# Nanobody substitutions against dynein light chain

The binder covered a run of strands on a protostome dynein light chain, together with nearby loop residues and one face of a helix. The strands offered hydrophobic side chains and exposed backbone, while the helix presented mostly charged and polar groups.

Target sequence: MIRDCDMSEEMQKEAVQQAERAVELHTVEKDIAQYIKKQFDKKYSPPWHCIVGQNFGSYVTHESNHFIYFYVGNLAILLFKTG

Starting nanobody (VHH): QVQLVESGGGLVQAGGSLRLSCAVSGRISGNSVFGWFRQAPGKEREFVATILDFIGIILYADSVKGRFTISRDTAKNMVFLQMNSLKIEDTALYYCAVVTDWDLAISLGSDDYNYWGQGTQVTVSS

Computed backbone of the complex, before any changes:
């Protein structure tokens, strides 16, 4: 479930797909974050950053391009680009 | 190289408010991520709030959303946590922390933050 986004629909689909894959492959939240970041660094212009956690909500006051905040199950995922 | 000093804790009645401050010294990159964590006696340290102001994102634990507000004053190199509608279960030692690395792939667990303050005690009484 996408809660907030500032990226193309193509990138949104990719973020969700890679997150679903990461959760299938890994159980440790840090490993999930690392997997997603690495896939985005490969496919798009780096650097990308990923924060993963449970049981949190967000409030966004943004000026950024290229971020997405979404859930896979109970896991909240924030993926964003700098630079 | 980076130091964090929390202040503003104290004793407060349930339903009251406190504002915590975190003074940051040393060099901070533009991509730094600041957080507040808390640890109640006999419990593990838990995430409270995180600010990524360089991309305009703020995260809160569900237990504090709507009651707590994290903010940053970049000119004064300060991070704040405004705590309203305090509950007895908010009693804890509150820590300010920062991640300064460019290559962020972290969990919201405390293990990933590079620098930590000493903490400031918040005690909520009935």
């Amino acid at each position: 479930m996408i809660r907030d986004c500032d990226m193309s629909e193509e990138m949104q689909k990719e973020a969700v797909q890679q997150a679903e894959r990461a959760v299938e492959l890994h159980t440790v939240e840090k490993d999930i974050a690392q997997y997603i970041k690495k896939q985005f660094d490969k496919k798009y212009s780096p650097p990308w950053h990923c924060i993963v956690g449970q049981n949190f909500g967000s409030y966004v006051t943004h000026e950024s391009n290229h971020f997405i905040y979404f859930y896979v199950g109970n896991l909240a995922i924030l993926l964003f680009k700098t630079g | 190289q980076v130091q964090l000093v929390e202040s503003g804790g104290g004793l407060v009645q349930a339903g009251g408010s406190l504002r915590l401050s975190c003074a940051v010294s040393g060099r901070i990159s533009g991509n730094s991520v600041f957080g507040w964590f808390r640890q109640a006696p006999g419990k593990e340290r838990e995430f409270v709030a995180t600010i990524l102001d360089f991309i305009g994102i703020i995260l809160y634990a569900d237990s504090v959303k709507g009651r707590f507000t994290i903010s940053r004053d970049t000119a004064k190199n300060m991070v704040f946590l405004q705590m309203n509608s305090l509950k007895i279960e908010d009693t804890a030692l509150y820590y300010c922390a920062v991640v300064t690395d460019w290559d962020l792939a972290i969990s919201l667990g405390s293990d990933d933050y590079n620098y930590w303050g000493q903490g400031t005690q918040v005690t909520v009484s009935s």

All structures and binding outcomes were computed, not measured. Each round changed the template, the best design up to that point. Numbering runs sequentially along each chain and follows no antibody scheme.

## Round 1: I57→N

The first round evaluated I57→N in CDR2, and the result was a looser predicted binder than the template. The isoleucine had rested against target F67 and L78, whereas the variant could not be placed reliably. A polar amide probably suited that hydrophobic patch poorly. The template was kept.

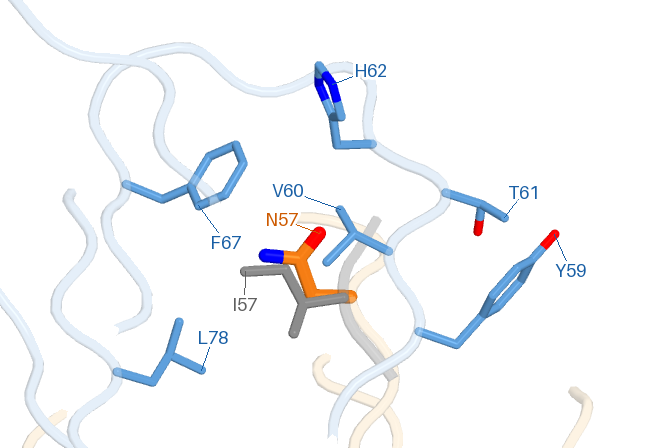
I57→N laid onto the earlier pose near target V60, H62, F67 and L78, with the old side chain gray, the new one orange and target residues blue. Only one of the repeated predictions is pictured each time, with dashes for its possible hydrogen bonds; the discussion ignores those that don't recur across predictions.

## Round 2: D103→N and L104→N

Together, D103→N and L104→N in CDR3 were predicted to be neutral for binding. Binder residue 103 lost its charge and its salt bridge to target K37. At 104, asparagine preserved leucine's packing against target H49 and its backbone hydrogen bond to target C50. That continuity may explain why the pair was tolerated, but neither substitution was carried forward.

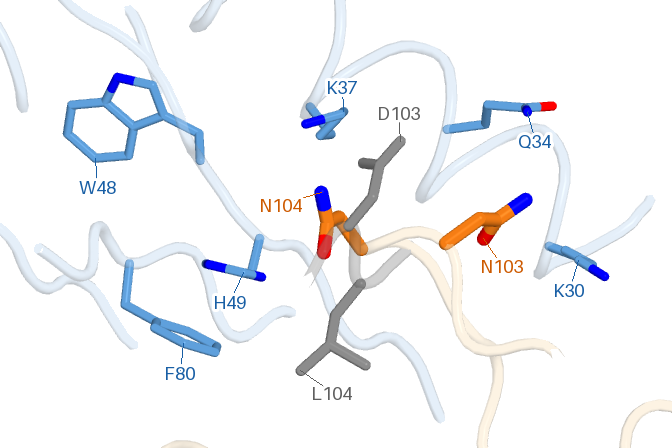
D103→N and L104→N with target K30, Q34, K37 and H49.

## Round 3: N31→D

N31→D in CDR1 had essentially no effect on predicted binding. The asparagine had only grazed target T82, and the aspartate made no lasting contact. The position seemed too peripheral for a new charge to matter, and the template stood.

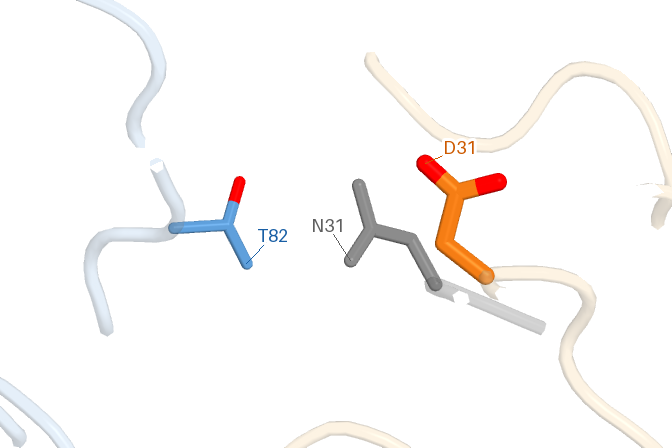
N31→D beside target T82.

## Round 4: I55→V and L108→Y

With I55→V in CDR2 and L108→Y in CDR3, predicted affinity decreased. Binder I55 had touched target F80, while binder L108 had lain against target I51, G53 and F56. No dependable pose emerged for the variant. Tyrosine may have crowded its site, or the shorter valine may have lost reach, but the two effects could not be separated. Both were dropped.

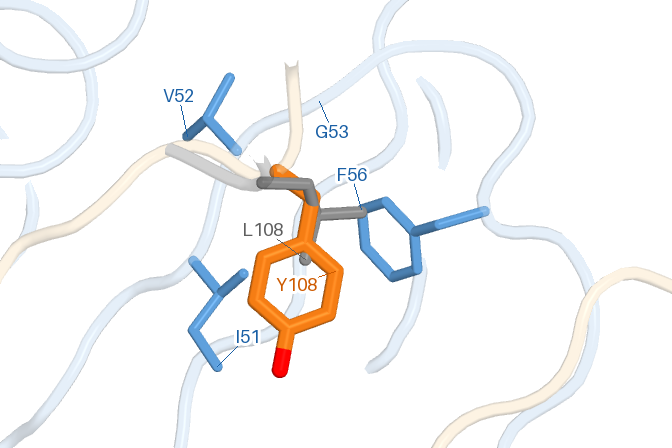
L108→Y among target I51, V52, G53 and F56.

## Round 5: W102→Y

The W102→Y variant, altered in CDR3, was built from the template and was by far the stronger predicted binder. Tryptophan had engaged target H49 through a hydrogen bond from the binder backbone. Tyrosine both hydrogen-bonded to that histidine and packed against it, suggesting that the smaller, hydroxyl-bearing ring fitted better there.

CDR2 contacts also shifted: binder I55 gained target T82, and binder I57 traded target L78 for F80. This variant became the template.

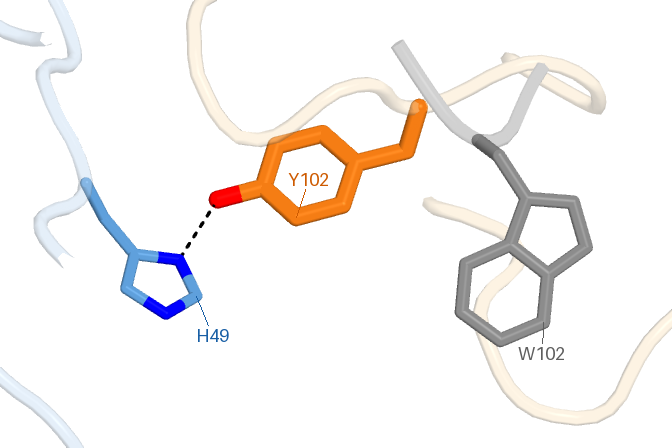
W102→Y at target H49, with the old binder laid onto the new pose.

## Round 6: I106→H

Evaluating I106→H in CDR3 gave a binder predicted to be as tight as the template. Histidine retained the backbone hydrogen bonds to target C50 and V52 and the packing against target I51. Such strand-like pairing depends on the main chain, which probably allowed a quite different side chain. The template kept isoleucine.

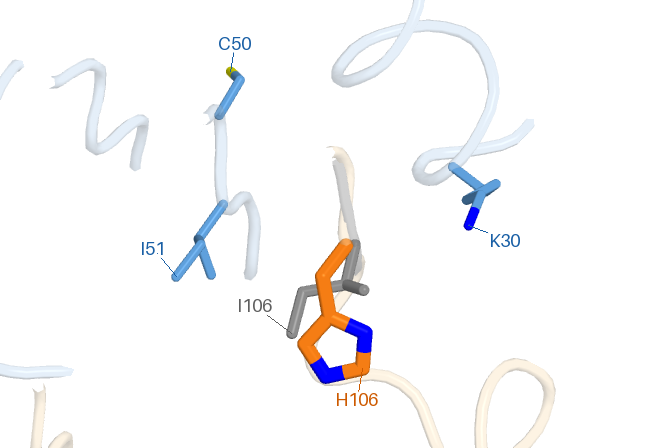
I106→H with target K30, C50 and I51.

## Round 7: L52→G and Y102→F

L52→G in CDR2 with Y102→F in CDR3 was computed to be strongly unfavorable for binding. Binder L52 had contacted target I51, and binder Y102 had hydrogen-bonded to target H49. The variant's placement was uncertain. Glycine removed a hydrophobic side chain and phenylalanine removed a hydroxyl, so either loss, or both, could have been responsible. The pair was discarded.

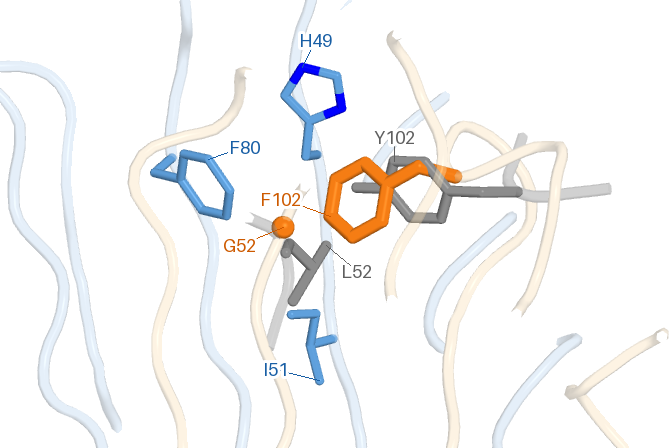
L52→G and Y102→F with target H49, I51 and F80.

## Round 8: L104→G

The predicted effect of L104→G in CDR3 was favorable. Leucine had leaned on target K37 and H49, while glycine kept only the backbone hydrogen bond to target C50. Elsewhere, binder I55 gained target H49, and target K30 exchanged its bonds to binder D103 and A105 for packing against binder S107.

The contacts alone did not explain the gain, though glycine may have let the loop settle more easily along the strand. The substitution entered the template.

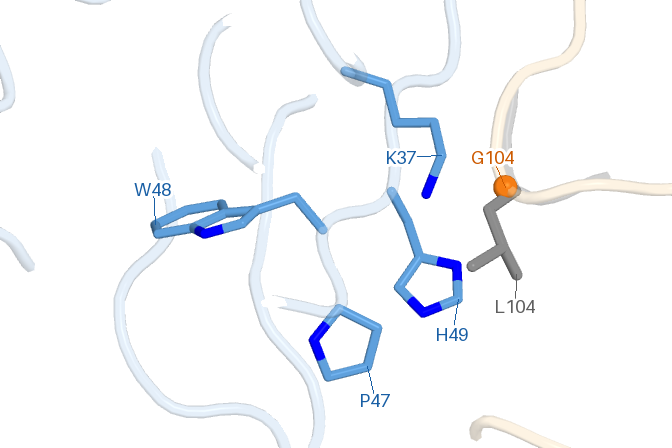
L104→G near target K37, P47, W48 and H49.

## Round 9: L108→I

The L108→I variant's predicted affinity was maintained. This CDR3 residue kept its backbone bond to target V52 and its contact with target F56, and now touched target G53 instead of I51. Neighboring binder S107 lost its hydrogen bond to target E29. The site apparently accepted either aliphatic isomer, and leucine stayed in the template.

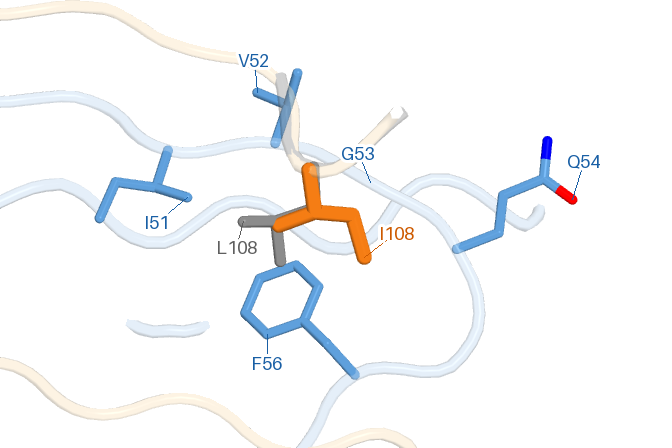
L108→I among target I51, V52, G53 and F56.

## Round 10: I58→E

Built from the template, the CDR2 variant I58→E was predicted to be neither stronger nor weaker. Isoleucine had packed against target V60 and paired with its backbone, whereas glutamate paired with the backbone of target Y59. Main-chain bonding survived, and the lost packing seemed to matter little. The substitution was not adopted.

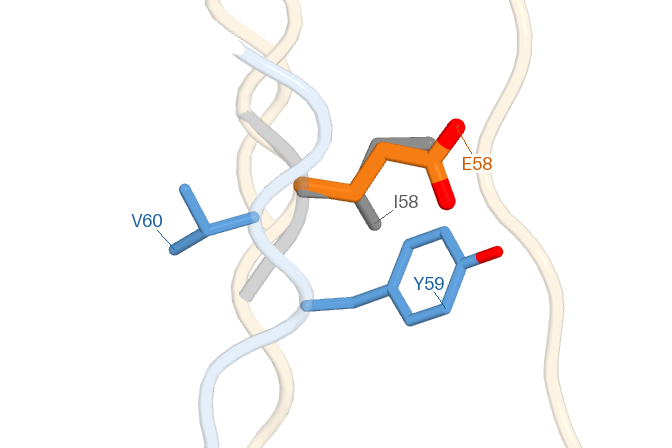
I58→E beside target Y59 and V60.

## Round 11: I58→E and D112→L

This round evaluated I58→E together with D112→L in CDR3, giving a looser predicted binder than the template. The glutamate behaved as before, and the leucine lay against target K30, as aspartate had. That lysine gained a salt bridge to binder D103 and lost contact with binder S107.

Since I58→E alone had been neutral, the decline pointed to D112→L, at least in this combination. A hydrophobic side chain was plausibly a poor neighbor for the charged lysine. The template was unchanged.

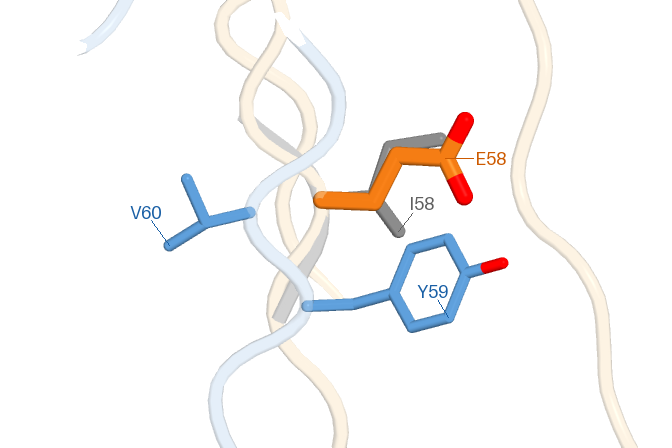
I58→E in the double variant, with target Y59 and V60.

## Round 12: I106→L and D112→N

The CDR3 pair I106→L and D112→N was predicted to be favorable for binding. Leucine retained the backbone bonds to target C50 and V52 and the contact with target I51. Asparagine only brushed target K30, which gained a salt bridge to binder D103 and packing from binder A105.

Leucine may have fitted the strand better, or removing a competing charge may have freed the lysine while keeping its surroundings polar. Neither substitution was tested alone, and both joined the template.

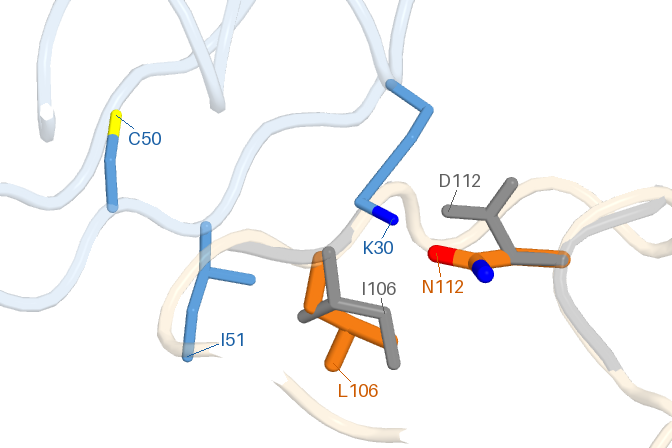
I106→L and D112→N with target K30, C50 and I51.

## Round 13: I58→T

I58→T in CDR2 had no appreciable effect on computed binding. Isoleucine in this template had paired with the backbone of target Y59, while threonine held no consistent contact. As with glutamate, the side chain here appeared to contribute little, and the template was retained.

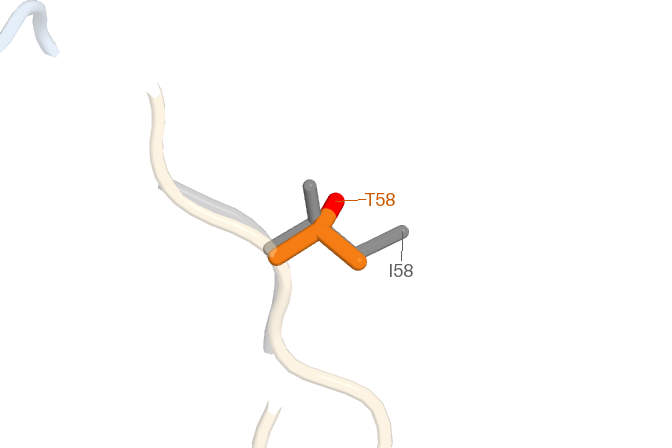
I58→T, with no target residue near enough to be drawn.

## Round 14: L59→Y

Predicted affinity decreased in the L59→Y variant. This CDR2 leucine had nestled against target I51, F56 and S58. Tyrosine kept those partners and added target G57 and L78, but binder framework residue D62 lost its backbone bond to target N55. The larger ring may have disturbed nearby backbone pairing at a cost that outweighed the extra packing. Leucine was kept.

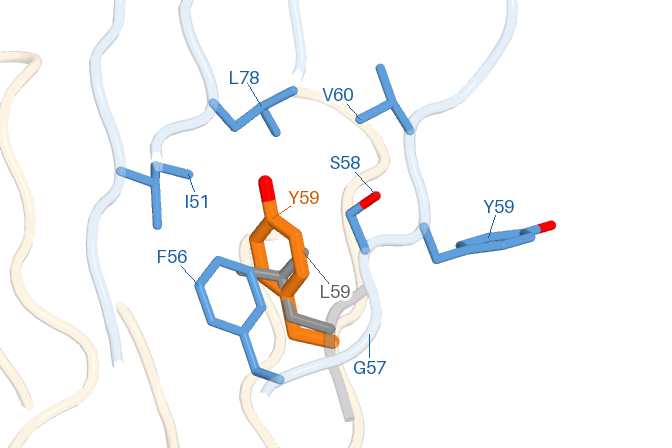
Binder L59→Y among target I51, F56, G57, S58 and L78.

## Round 15: I55→L and S107→G

A variant with I55→L in CDR2 and S107→G in CDR3 was built from the template, and its modelled binding was neither stronger nor weaker. Leucine kept target H49 and F80 but lost T82. Glycine gave up serine's hydrogen bond to target E29, which instead bonded to the backbone of binder L108 and G109, possibly compensating. The pair was not carried forward.

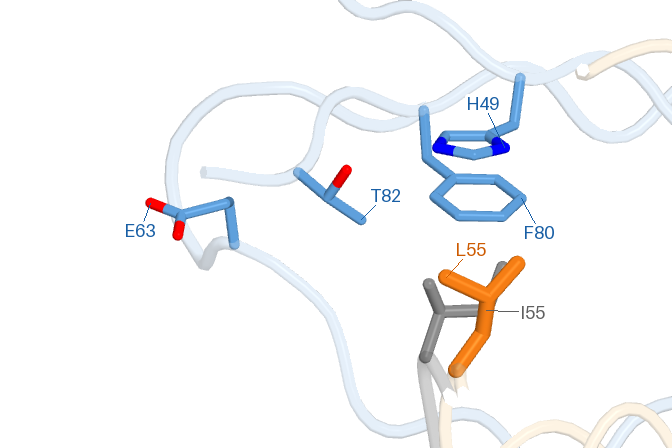
I55→L near target H49, E63, F80 and T82.

## Round 16: S107→W

Evaluation of S107→W in CDR3 yielded a binder expected to be about as tight as the template. Tryptophan lost the hydrogen bond to target E29, but still lay against target E29 and K30 and also reached V52 and G53. Broader packing may have offset the missing bond. Serine remained.

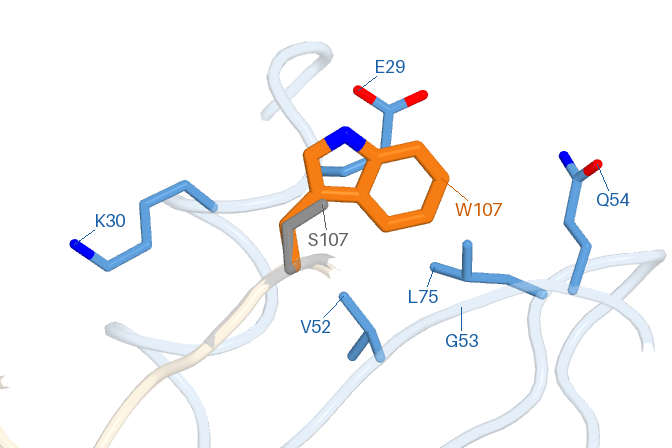
S107→W with target E29, K30, V52 and G53.

## The design with W102→Y, L104→G, I106→L and D112→N

The best design overall was the template from round 12. It was predicted to bind far better than the starting nanobody, and its interface was modelled with confidence.

Final sequence: QVQLVESGGGLVQAGGSLRLSCAVSGRISGNSVFGWFRQAPGKEREFVATILDFIGIILYADSVKGRFTISRDTAKNMVFLQMNSLKIEDTALYYCAVVTDYDGALSLGSDNYNYWGQGTQVTVSS

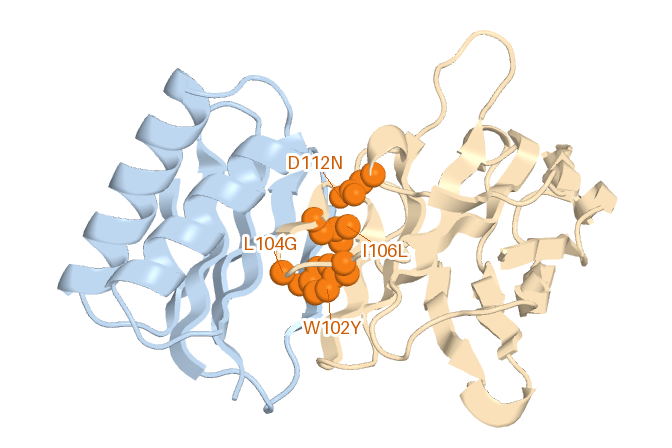
The whole final complex, with the target pale blue, the binder pale orange and side chains that differ from the start as orange spheres.

## What the predictions favored

The predictions favored a binder that paired with the target's backbone in two places. CDR3 positions 104, 106 and 108 bonded to target C50 and V52, while binder I58, Y60 and D62 bonded to target Y59, G57 and N55. Tyrosine was preferred at binder 102, beside target H49, and glycine at 104.

Aliphatic side chains at binder 52, 55, 57, 59, 106 and 108 covered the hydrophobic surface around target I51, F56 and F80, although 106 also tolerated histidine. Toward the helix, the best design placed an acidic residue at binder 103 against target K30, with a neutral polar residue at 112. Binder positions 31, 58 and 107 were permissive.

The predictions argued against asparagine at binder 57, a bulky ring at 59 and probably leucine at 112. They also disfavored L52→G with Y102→F, and I55→V with L108→Y, though those warnings applied only to the pairs.